A Nanobody Against the EthD Protein of Hyphomonas

The surface covered by this nanobody consisted of one face of a helix, the loop following it and a neighbouring stretch of β-strand, together presenting a mix of charged, polar and hydrophobic side chains. It belonged to the ethyl tert-butyl ether degradation protein EthD from Hyphomonas. All structures and outcomes described here were computed, and none was tested by experiment.

Target sequence: MERYCFIIITVGPDEEDDEYREWYECQHMPDVLDVPGFVSAQRFRLQKAHENMRQYLTLFEIDTDDLDAVMKELRQRAGTNLMPLIKGAGQQTINRLVGRAVTPLLTSAP

Starting nanobody: QVKLEESGGGLVQAGGSLRLSCAASGSGLRLYAMGWFRQAPGKEREFVADIEWKKGKTYYADSVKGRFTIYRDNYKNTVYLQMNSLKPEDTAVYYCNAEIKENYQQYWGQGTQVTVSS

Structure prediction before any mutation:
Amino acid sequence: MERYCFIIITVGPDEEDDEYREWYECQHMPDVLDVPGFVSAQRFRLQKAHENMRQYLTLFEIDTDDLDAVMKELRQRAGTNLMPLIKGAGQQTINRLVGRAVTPLLTSAP
Amino acid sequence: QVKLEESGGGLVQAGGSLRLSCAASGSGLRLYAMGWFRQAPGKEREFVADIEWKKGKTYYADSVKGRFTIYRDNYKNTVYLQMNSLKPEDTAVYYCNAEIKENYQQYWGQGTQVTVSS
């Protein structure tokens, strides 16, 4: 078993559409988590000072012994009734990153 | 950076056949898979067929098994979908999809219309 991150960066105009945000956060992220191997998801609004454009980062974490199989399943579900996409989904994605964990998860002491 | 060019759509009578083609191009192109999805008016897009680039393993939606065949030409970076015994419910825009090794990045074609008349 290896831990991976799957990072999606999206950009929108000064105001993200409420319909897009609600779909992404309330439907899409849970649908991705339903793909076997995905273990967590969190969406962040990036704090940029310079471009007057809002960027969001969604961090998914995956535990698997076969990342190719996880990503194949994700690809085959996208846009189907198992993972419906809002109109224009994907056009806001500006970056997609995949990485393998090289440390254990470190947390602060309680 | 990867371009997908689809062709082969059109109008056909029920029971007929069509072959779709999709060619991938781009420098340093390293494919994991290519496949086909479709979207009928007022419906969500659905998976149709997929082929792994290295091993050639194929996958099909239940609704098209036995009627559609996906295959590839490695030299041309091209995927084909042979569609036989077409039904009116196969009417849709068919989209080519490619996935490359770098970060599982995906690319979509513009779509090609398939219309099956009764």

Residues are numbered sequentially along each chain, without an antibody numbering scheme. In the starting model, the binder met the target helix, from Leu67 to Gln76, with CDR2, CDR3 and the framework residues Phe37 and Phe47. Its framework also touched the target loop at Ala78 and Gly79, while CDR3 reached the strand from Arg96 to Val98. Each mutant was made from the best design so far and compared with it.

1. With A33E in CDR1, the complex was predicted to be less stable. The binder's Ala33 had only grazed the target's Arg75, and with glutamate there the mutant could not be placed reliably on the target. An acid might seem a natural partner for arginine, but the binder's Asp50 and Glu99 already lay against Arg75, so a third may have crowded the site. Ala33 was kept.

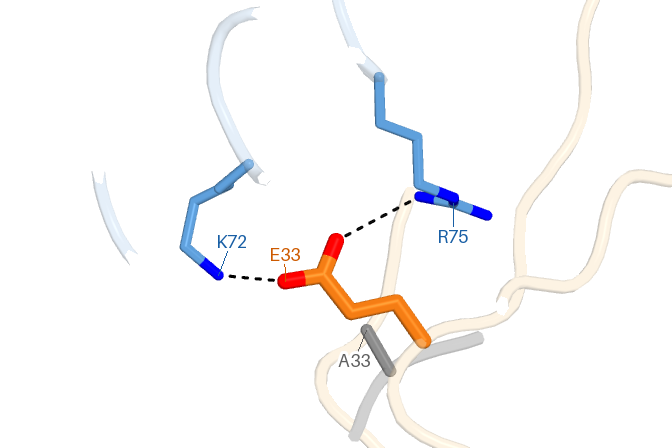
The A33E substitution near Lys72 and Arg75, with the old side chain in gray, the new one in orange and target residues in blue. In every panel, a dashed line is a polar contact in that particular model; the description keeps to bonds found in a majority of the models.

2. The computed verdict on N97I+E102Y, both in CDR3, was beneficial. Ile97 gave up the hydrogen bond from Asn97 to the target's Arg75 and touched it only lightly. Tyr102 brushed the target's Val98, whereas Glu102 had made no lasting contact. Elsewhere, the binder's Tyr32 settled against Asp68 and its Ala33 against Arg75, while its Asn103 lost contact with Leu97 and its hydrogen bonds to the strand backbone. A closer fit to the helix may have outweighed those losses, though neither substitution could be credited alone. Both were carried forward.

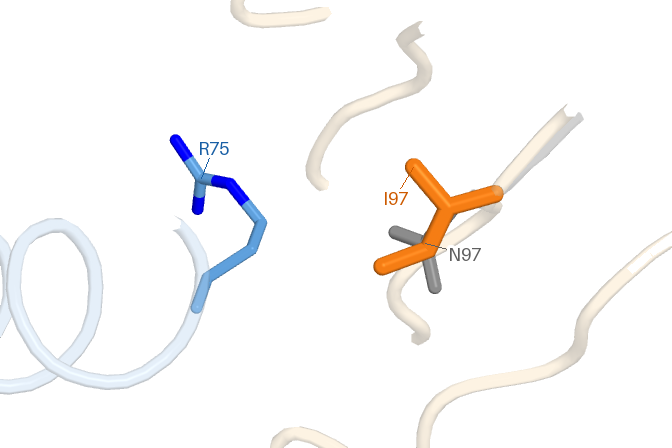
The N97I substitution beside the target's Arg75.

3. Y32G in CDR1 was predicted to help binding. Tyr32 had rested on the target's Asp68, whereas glycine made no persistent contact, and the binder's Gln105 now lay against Arg96. Removing the ring may have let the loops settle differently, but the contacts did not clearly explain the gain. This mutant became the best design so far.

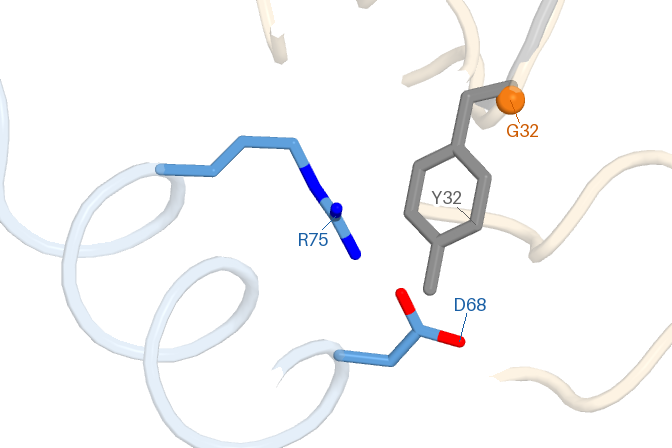
The Y32G substitution with the target's Asp68 and Arg75.

4. With Q105E in CDR3, the modelled complex was about as stable as before. Gln105 had packed against the target's Arg96, and glutamate barely reached it. The opposite charges formed no salt bridge, and Gln105 was retained.

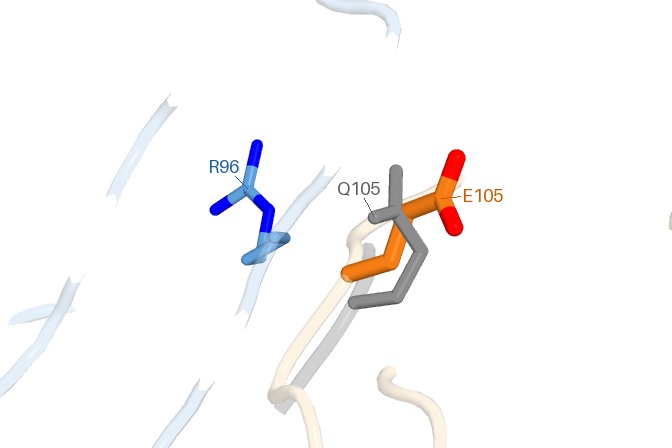
The Q105E substitution beside the target's Arg96.

5. A33Q+Q106Y, spanning CDR1 and CDR3, was computed to be strongly detrimental. Ala33 had fitted against the target's Arg75, and Gln106 had lightly touched Arg75 and Ala78. No dependable binding arrangement emerged for the mutant. Both substitutions added bulk around the same arginine, which suggested crowding, but their effects could not be separated. The pair was discarded.

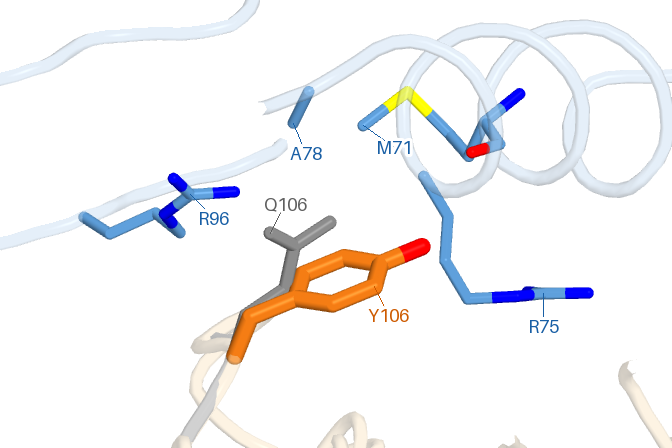
The Q106Y substitution, overlaid on the earlier design's pose, with the target's Met71, Arg75, Ala78 and Arg96.

6. D50V in CDR2 was predicted to hinder binding severely. Asp50 had formed a salt bridge with the target's Arg75 and had both hydrogen-bonded to and packed against Gln76. Valine could supply neither polar interaction, and the mutant's position on the target became uncertain. Asp50 stayed.

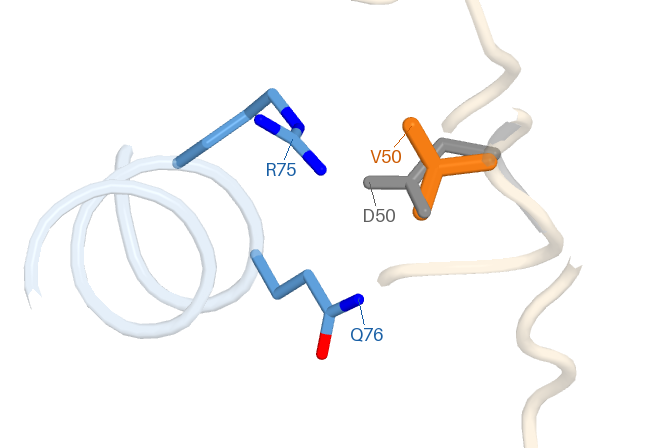
The D50V substitution, overlaid on the earlier design's pose, with the target's Arg75 and Gln76.

7. With D50N, the complex was expected to be far less stable. Asparagine preserved the size of aspartate and could still form hydrogen bonds, yet it too yielded no convincing pose. Together with the valine mutant, this suggested that the negative charge facing the target's Arg75 mattered more than shape or polarity alone. Asp50 was again kept.

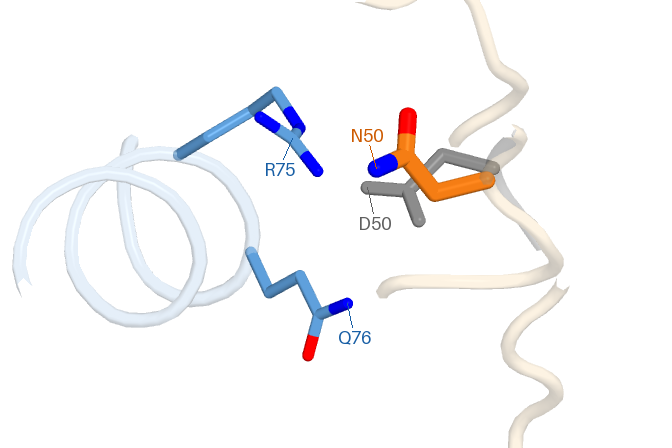
The D50N substitution, overlaid on the earlier design's pose, with the target's Arg75 and Gln76.

8. The computed effect of Y59S in CDR2 was inconsequential. Tyr59 had lain against the target's Lys72, and serine hydrogen-bonded to it instead. The binder's Glu52 gained a salt bridge to that lysine, but the binder's Lys57 also brought a positive charge close to it. These gains and costs apparently cancelled, and Tyr59 remained.

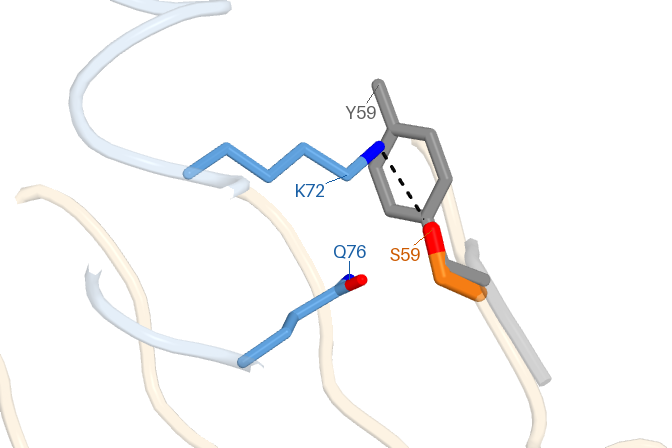
The Y59S substitution with the target's Lys72 and Gln76.

9. K54S+I97N, in CDR2 and CDR3, was predicted to hinder binding greatly. Position 54 had no regular contact with the target as either lysine or serine. The restored Asn97 hydrogen-bonded to Arg75, including through the backbone. However, the binder lost the packing of Ala33 on Arg75, that of Phe37 on Thr80, and the hydrogen bond from Asp50 to Gln76. Asn97 may have gained its bonds at the expense of the surrounding fit, although an indirect effect of K54S could not be excluded. Neither was adopted.

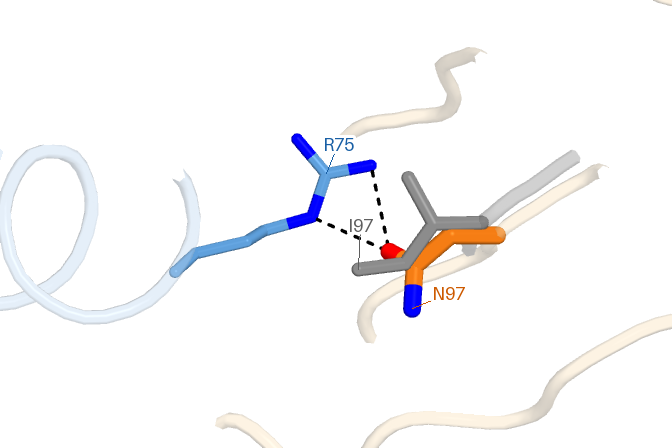
The I97N substitution beside the target's Arg75.

10. With Q106L in CDR3, the modelled complex became more stable. Gln106 had only skimmed the target's Arg75 and Ala78, whereas leucine packed against Arg75, and the binder's framework Trp108 came to rest on Ala78. Arginine has a hydrocarbon stem beneath its charged tip, which probably suited a compact hydrophobic neighbour. This mutant became the best design so far.

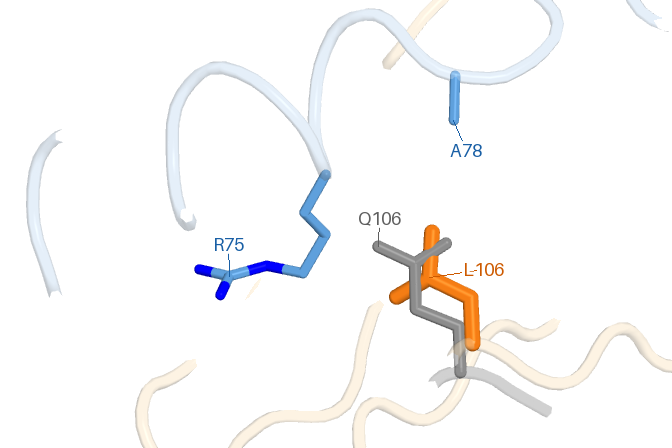
The Q106L substitution with the target's Arg75 and Ala78.

11. Y104M in CDR3 was judged highly detrimental to predicted binding. Tyr104 had bridged helix and strand, packing against the target's Leu67, Met71 and Val98 while hydrogen-bonding to Asp68. Methionine kept only the Met71 contact, and the binder's Trp108 also left Ala78. A flexible hydrophobic chain apparently could not replace a broad ring bearing a hydroxyl group. Tyr104 was retained.

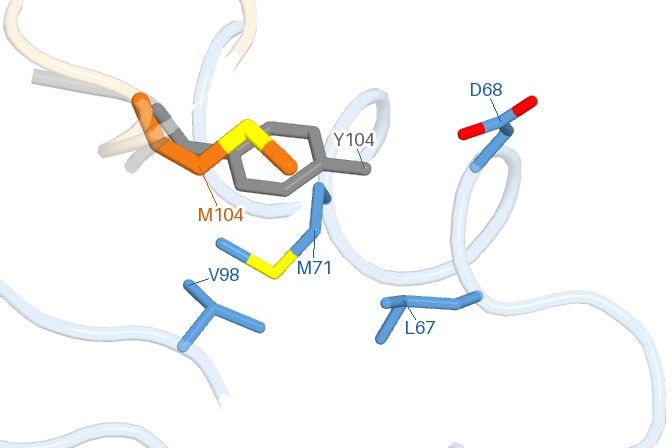
The Y104M substitution among the target's Leu67, Asp68, Met71 and Val98.

12. G32R in CDR1 was predicted to be roughly neutral for binding. Where glycine had made no stable contact, arginine packed against the target's Asp68 and formed a salt bridge with it. It also approached the positively charged Arg75, and repulsion may have offset the attraction. A large side chain was thus tolerated here without benefit, and Gly32 was kept.

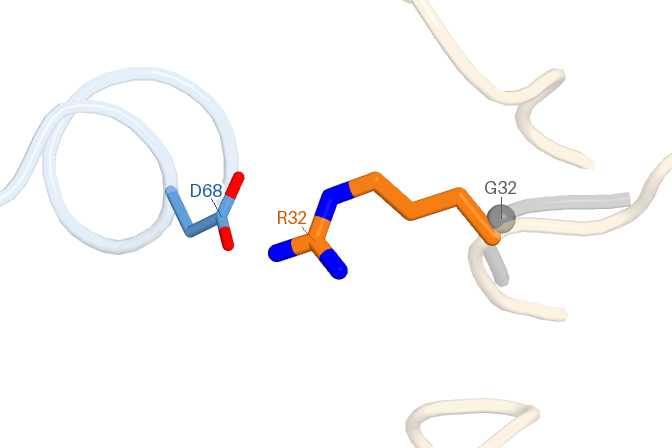
The G32R substitution beside the target's Asp68.

13. With Q105E, now in the presence of Leu106, the complex was expected to remain about as stable. This time glutamate packed against the target's Arg96 as glutamine had, and the binder's Ile97 sat more closely on Arg75. There was still no salt bridge, suggesting that this position gained little from a charge. Gln105 stayed.

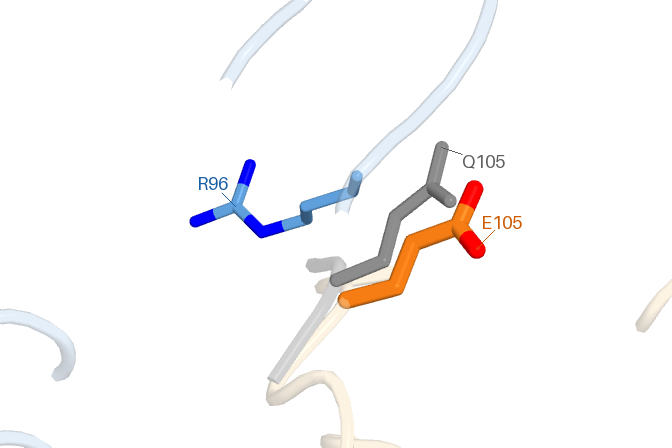
The Q105E substitution with the target's Arg96.

14. The computed verdict on G32R+N103E, in CDR1 and CDR3, was strongly detrimental. Arg32 again formed a salt bridge with the target's Asp68, but Glu103 hardly touched Arg96, against which Asn103 had packed. The binder's Tyr104 gained contact with Arg96 while losing Leu67 and its hydrogen bond to Asp68, and Trp108 lost Ala78. Because G32R alone had been neutral in the same design, the decline pointed to N103E, by itself or in combination, perhaps through displacement of Tyr104. The pair was rejected.

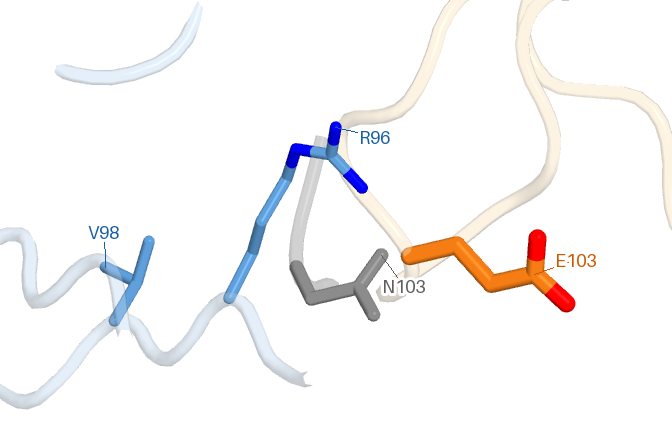
The N103E substitution with the target's Arg96 and Val98.

15. R30K in CDR1 was predicted to make little difference to binding. Neither side chain made sustained contact with the target, and the positive charge was conserved. Arg30 was left in place.

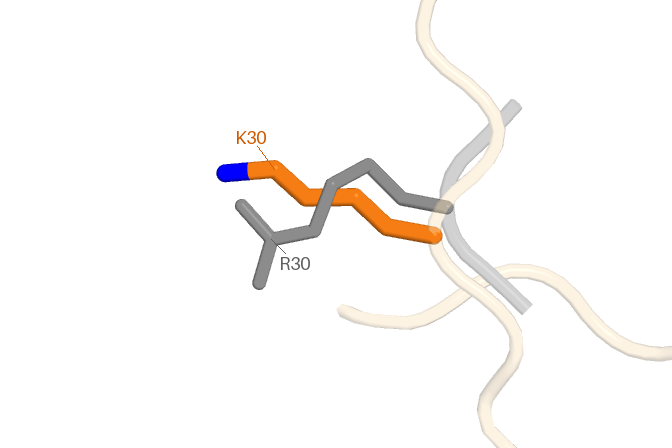
The R30K substitution, with no target residue close enough to be drawn.

16. With L106F in CDR3, the modelled complex was less stable. Leucine had packed against the target's Arg75, and phenylalanine reached Leu74 and Ala78 as well. The wider contact did not explain the decline, although the rigid ring may have been harder to accommodate. Leu106 was kept.

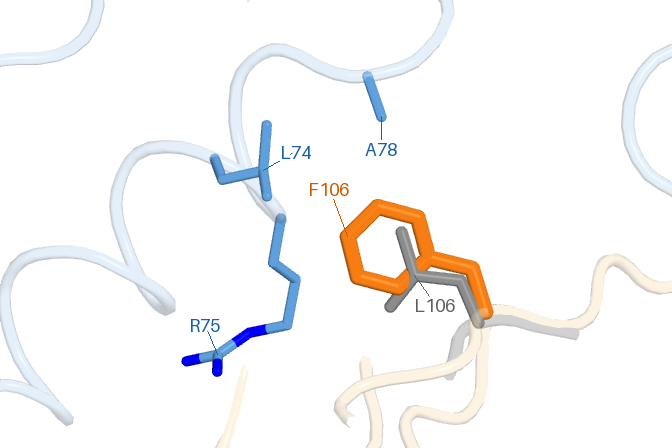
The L106F substitution with the target's Leu74, Arg75 and Ala78.

The best design overall was mutant 10, carrying Y32G+N97I+E102Y+Q106L. It was predicted to bind far better than the starting nanobody, and its interface was modelled with confidence.

Final nanobody: QVKLEESGGGLVQAGGSLRLSCAASGSGLRLGAMGWFRQAPGKEREFVADIEWKKGKTYYADSVKGRFTIYRDNYKNTVYLQMNSLKPEDTAVYYCIAEIKYNYQLYWGQGTQVTVSS

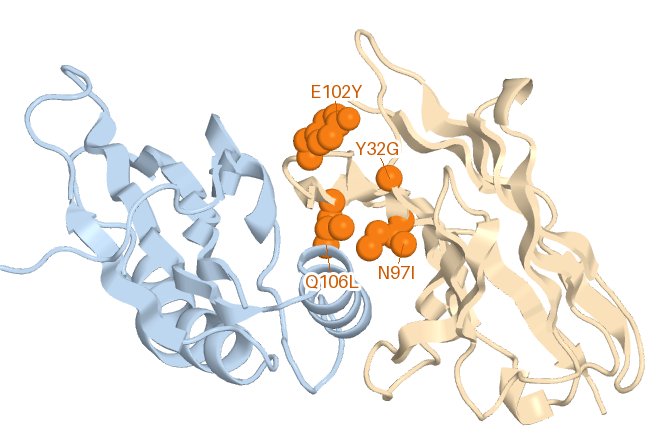
The whole final complex, with the target in pale blue, the binder in pale orange and the side chains that differ from the start as orange spheres.

The predictions favored a binder organised around the target's Arg75. That residue was best served by an aspartate at binder position 50, which also hydrogen-bonded to Gln76, with Glu99 providing a second salt bridge and Ala33 and Leu106 providing compact hydrophobic packing. Ile97 and Tyr102 were favored as a pair. The other anchor was Tyr104, whose ring covered the target's Leu67, Met71 and Val98 while it hydrogen-bonded to Asp68. Framework residues, including Phe37, Phe47 and Trp108, covered Gln76 and the following loop, though they were never varied.

At binder position 32, the predictions preferred glycine to tyrosine and found no advantage in arginine, while positions 30, 59 and 105 tolerated the substitutions tried. They argued against removing the charge at 50, replacing the tyrosine at 104, enlarging the side chains at 33 or 106 and, less directly, placing glutamate at 103. On this surface, an extra salt bridge or hydrogen bond did not by itself improve predicted binding, and preserving the fit around Arg75 and the tyrosine anchor appeared to matter more.